Researcher: The target is vitellogenin-6 (vit-6) from Caenorhabditis elegans, possibly a single domain of it: ANCVVKSTKINTFDQVAYRNQFTPCYSVLAKDCGSEKSEPRFVVLMKKINEKKEWKNVKVVYGENEIEMYKTEEGLICRVNGEEIEYQPESEIEKKQYNIIWLNKNTLKFDSDDVTVQFDGVNARIHLSALYRNQQCGLCGHYDNEKETEFYDAENQENTIPKFAKSYLYKDSKCN

The starting nanobody, numbered sequentially like the target, is: AVQLQASGGGFVQPGGSLRLSCAASGFTFDDYAMGWFRQAPGKEREFVSAIFKSGKHSYYAKSVQGRFTISRDNSKNTVYLQMNSLRAEDTATYYCAASKYYPMRMYEIYEYWGQGTQVTVSS

How does it sit?

Modeller: All structures and outcomes here are computed, not measured. In CDR3, Tyr101, Tyr102 and Met104 cover a patch formed by the target's Val43, Leu45, Val61 and Tyr170, while Arg105 forms a salt bridge with target Glu66. CDR2 lies against the target loops bearing Glu39 and Glu64.

Researcher: What does serine in place of Glu108 do? The glutamate touches target Asp172 and pairs with Lys174.

Modeller: Predicted binding is about the same, so the start remains the working design. Serine still touches both and keeps a backbone hydrogen bond to target Ser173, suggesting that the salt bridge is dispensable.

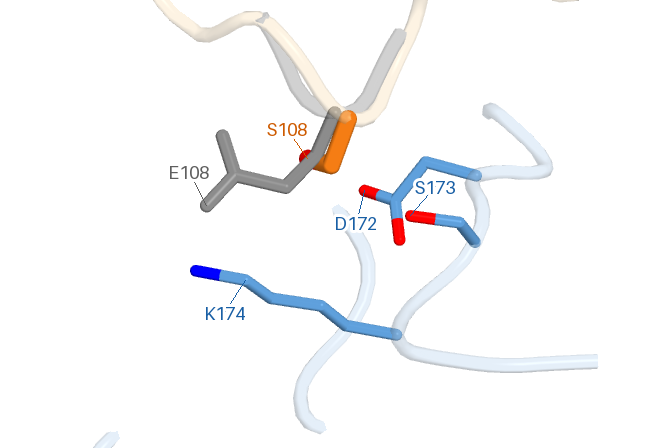
Serine in place of Glu108 beside target Asp172, Ser173 and Lys174, with the old side chain gray, the new orange and the target blue. Each close-up shows one of several predicted models, with close polar atoms joined by dashes; the discussion ignores those that don't recur across predictions.

Researcher: And tryptophan in place of His57, which grazes target Glu39 and Glu64, with lysine in place of Glu108?

Modeller: That is a poorer predicted binder, with no reliable pose. Lysine may repel target Lys174, but either replacement could be responsible.

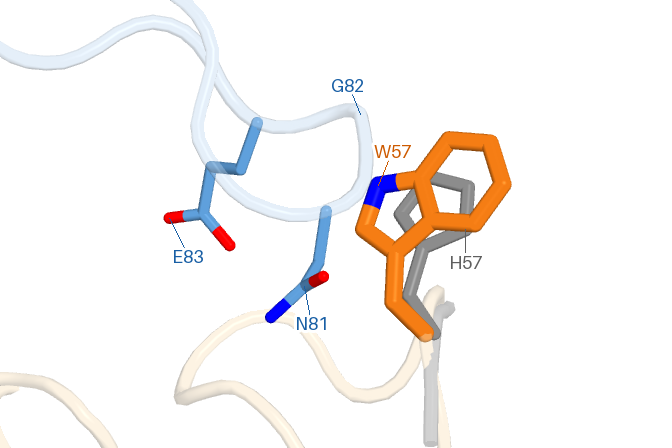
Tryptophan in place of His57, with target Asn81, Gly82 and Glu83.

Researcher: What about phenylalanine in place of His57, plus histidine in place of Met106, which rests on target Tyr26?

Modeller: The pair is expected to hurt. Its placement is uncertain, so contacts cannot say why.

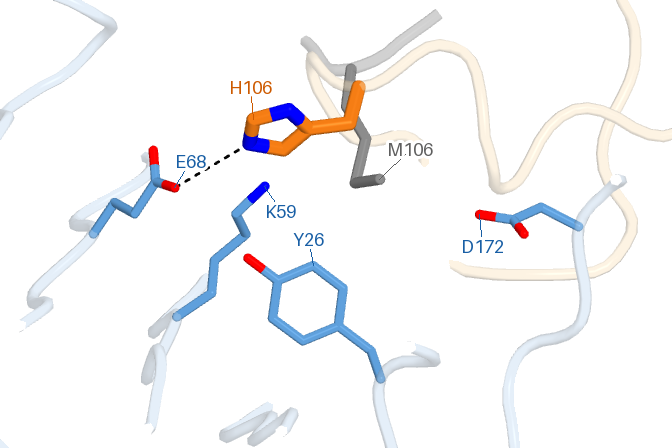
Histidine in place of Met106, with target Tyr26, Lys59, Glu68 and Asp172.

Researcher: Next is tyrosine in place of His57, with glutamine in place of Glu111, a CDR3 residue without steady target contact.

Modeller: This is predicted to bind better and becomes the working design. Tyr57 lies against target Gly63 and Glu64, while Gln111 makes no lasting contact. The larger ring may fit that loop more closely, though removing a charge near an acidic surface could also contribute.

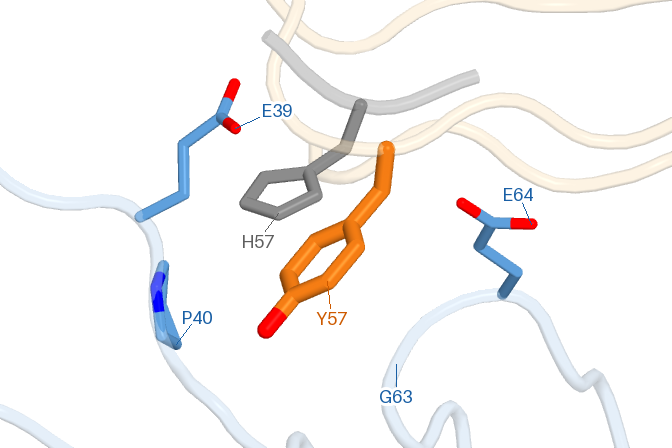
Tyrosine in place of His57, with target Glu39, Pro40, Gly63 and Glu64.

Researcher: Suppose histidine returns in place of Tyr57, with glutamine in place of Met104, which now touches target Lys59, Val61, Glu66 and Tyr170?

Modeller: The predicted effect is strongly negative, and no pose is dependable. Besides giving up the tyrosine, this step probably puts a polar amide on a hydrophobic patch.

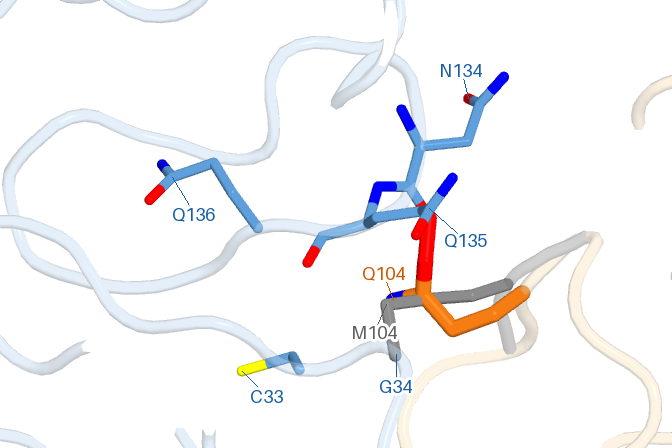
Glutamine in place of Met104, with target Cys33, Gly34 and Gln135.

Researcher: In CDR2, how about aspartate in place of Lys56 and arginine in place of Ser58? Both old residues brush target Glu64, and the lysine also Glu39.

Modeller: They give a far poorer predicted binder with no settled position. Aspartate could be repelled by those glutamates, or arginine could be too bulky.

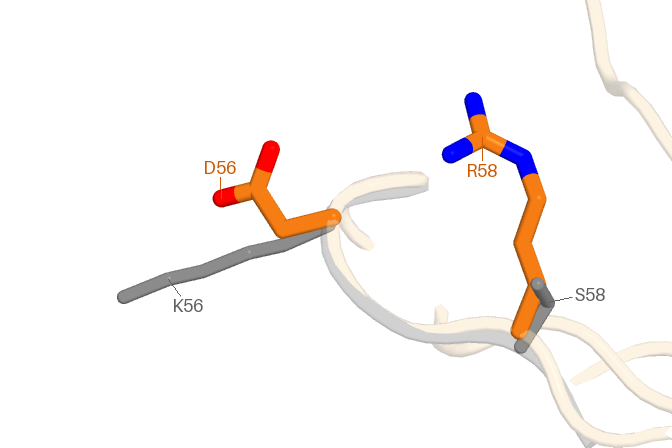
Aspartate in place of Lys56 and arginine in place of Ser58.

Researcher: Take threonine in place of Ser58 and tryptophan in place of Tyr102. That tyrosine contacts target Pro40, Val43 and Val61, with hydrogen bonds to Pro40 and Tyr170.

Modeller: The predicted effect is positive, and both carry forward. Trp102 loses the Pro40 hydrogen bond but extends onto target Arg41, Phe42 and Gly63, and the Thr58 backbone bonds to target Glu64. Wider coverage, the new bond, or both may explain it.

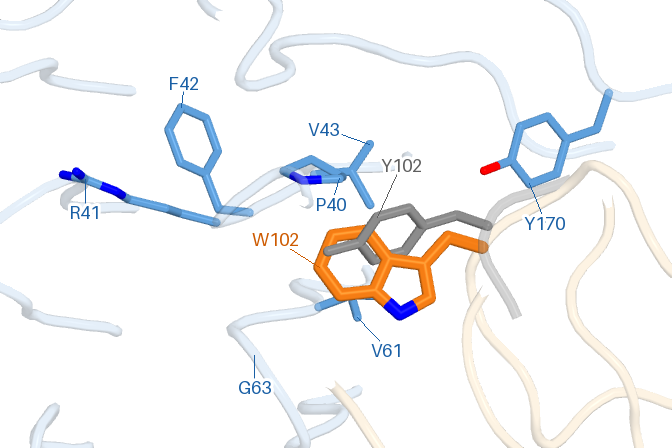
Tryptophan in place of Tyr102, with target Pro40, Arg41, Phe42, Val43 and Val61.

Researcher: What of leucine in place of Met104, which in this working design only skims target Glu66?

Modeller: It is predicted to bind far worse, without a trustworthy pose. So light a contact does not explain that; perhaps the site needs a chain both flexible and nonpolar, which neither leucine nor glutamine matches.

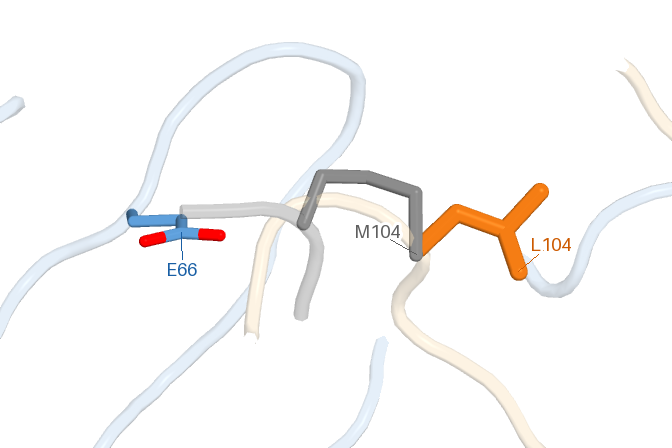
Leucine in place of Met104, with target Glu66.

Researcher: And glutamine in place of Glu108, still touching target Asp172 and paired with Lys174?

Modeller: That is expected to hurt greatly, and the pose becomes uncertain. Lost charge alone is a poor explanation, since serine is tolerated in the starting design. The cause is unclear.

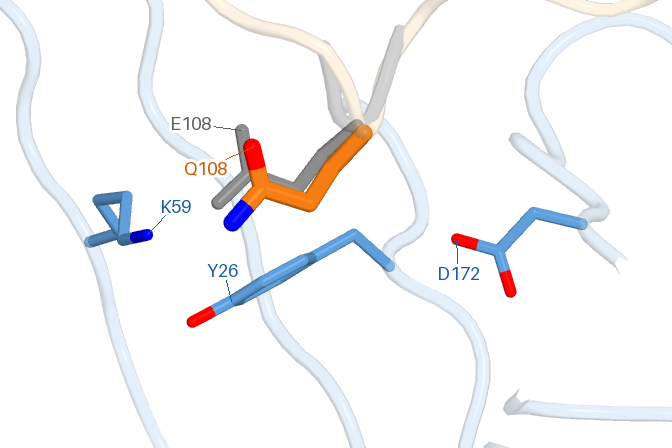
Glutamine in place of Glu108, with target Tyr26, Lys59 and Asp172.

Researcher: How does lysine in place of Arg105 fare? The arginine lies against target Glu66 and Asn81, its backbone bonded to Glu66.

Modeller: It is a much poorer predicted binder, with no clear placement. The charge is retained, so arginine's reach or flat guanidinium group probably matters.

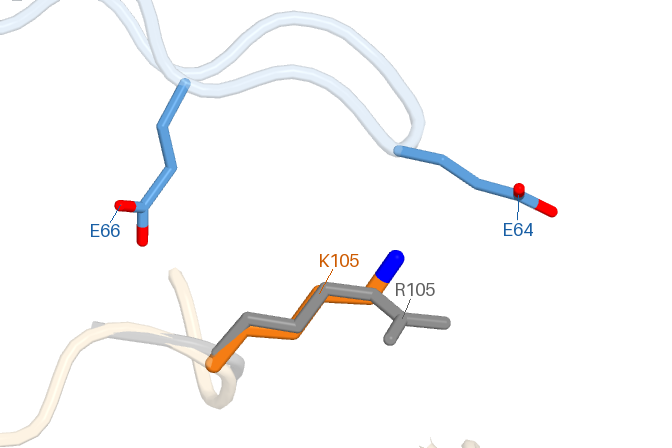
Lysine in place of Arg105, with target Glu64 and Glu66.

Researcher: And phenylalanine in place of Tyr101, which leans on target Tyr170 and hydrogen-bonds to the Lys171 backbone?

Modeller: The predicted effect is sharply negative. No reliable pose emerges, but only the hydroxyl is removed, which points to its hydrogen bond.

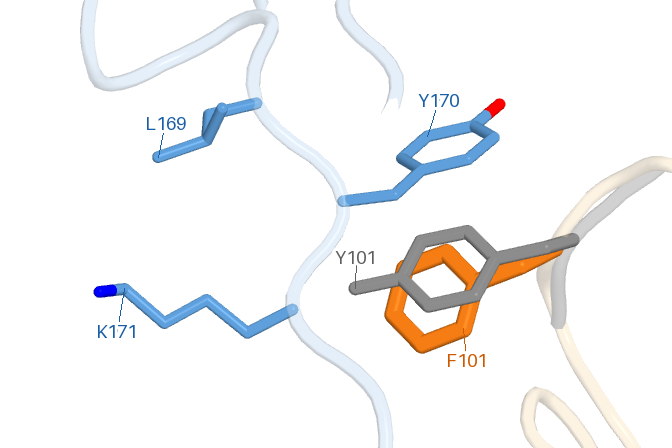
Phenylalanine in place of Tyr101, with target Leu169, Tyr170 and Lys171.

Researcher: Consider threonine in place of Trp102, which spans target Pro40 to Val43, Val61 and Gly63, with aspartate in place of Met106, still on target Tyr26.

Modeller: This is predicted to bind far better and becomes the working design. Thr102 keeps both target valines and the backbone bond to target Tyr170. Asp106 forms a salt bridge with target Lys59, despite the target's Glu66 nearby. The charge pair may anchor CDR3 while the smaller residue lets binder Phe52 reach target Val61, but neither replacement is seen alone.

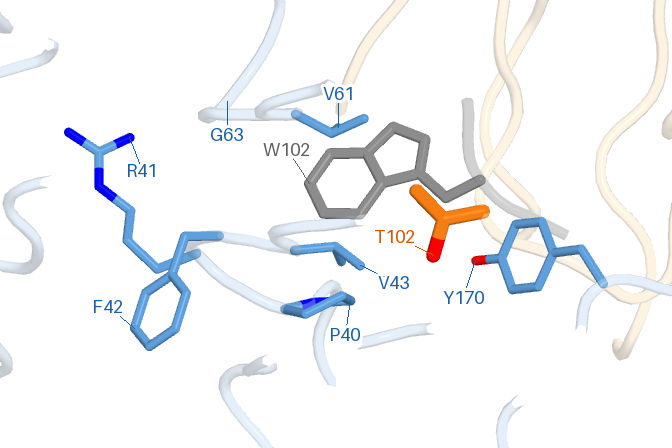
Threonine in place of Trp102, with target Pro40, Val43, Val61 and Tyr170.

Researcher: What happens with serine in place of Ile109, a CDR3 residue resting on target Tyr170?

Modeller: It is expected to hurt badly, leaving no dependable pose. A small polar side chain likely cannot supply the hydrophobic cover for that ring.

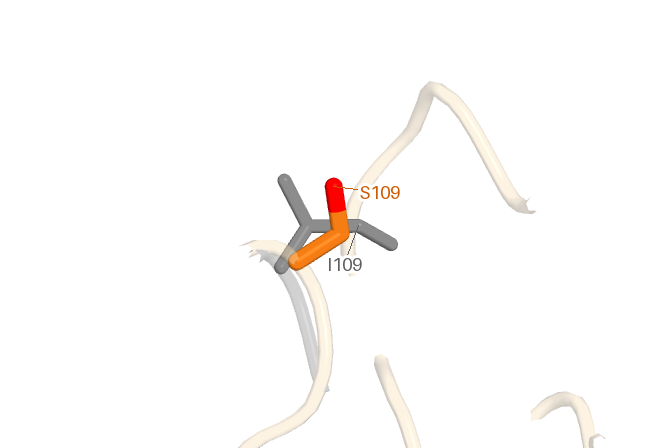
Serine in place of Ile109.

Researcher: And tyrosine in place of Thr58, now hydrogen-bonded to target Glu64, with valine in place of Tyr101, still engaging target Tyr170 and Lys171?

Modeller: That variant is predicted to bind far worse. Tyr58 hardly reaches target Glu64. Val101 still touches target Tyr170 and gains a backbone bond to target Lys31, but lacks the Lys171 bond. Losing the two original hydrogen bonds is a plausible cause.

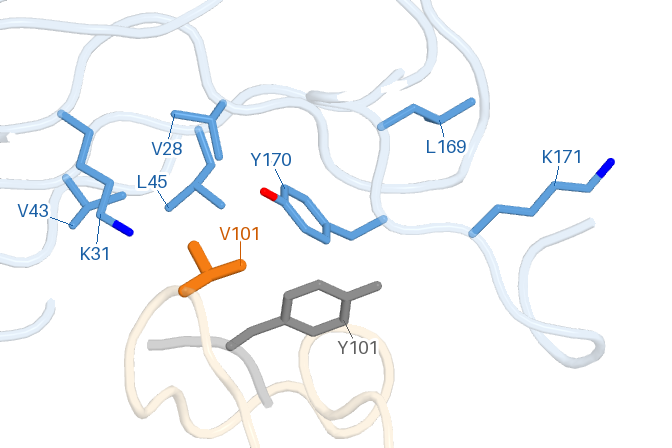
Valine in place of Tyr101, with target Lys31, Tyr170 and Lys171.

Researcher: Which design ranks highest overall?

Modeller: The one carrying Tyr57, Thr58, Thr102, Asp106 and Gln111, a far better predicted binder than the start, with a confidently modelled interface: AVQLQASGGGFVQPGGSLRLSCAASGFTFDDYAMGWFRQAPGKEREFVSAIFKSGKYTYYAKSVQGRFTISRDNSKNTVYLQMNSLRAEDTATYYCAASKYTPMRDYEIYQYWGQGTQVTVSS

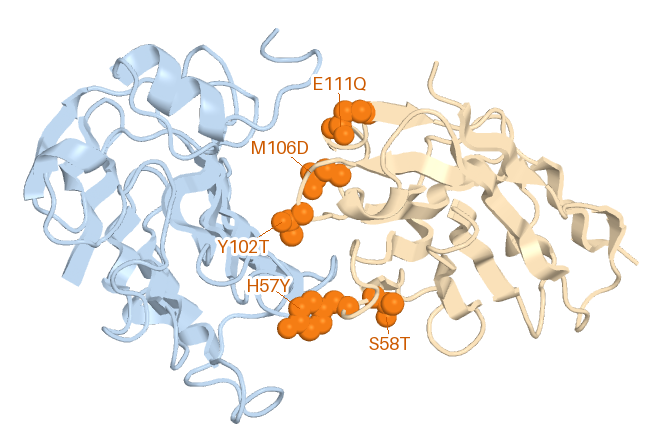
The final complex, with the target pale blue, the binder pale orange and side chains that differ from the start as orange spheres.

Researcher: So what does this target want from a binder?

Modeller: The predictions favor a CDR3 that covers target Val43, Val61 and Tyr170, using tyrosine with its hydroxyl at 101, methionine at 104 and hydrophobic isoleucine at 109. They favor Arg105 facing target Glu66, and compact Thr102 together with Asp106 facing target Lys59. In CDR2, Tyr57 and a small hydrogen-bonding residue at 58 appear to suit the target's Glu64 loop, though each arrives with another replacement.

They disfavor even conservative replacements at binder positions 101, 104 and 105, as well as glutamine at 108 and serine at 109. Less certainly, because these come only in pairs, they argue against an acid at 56 and bulk at 58.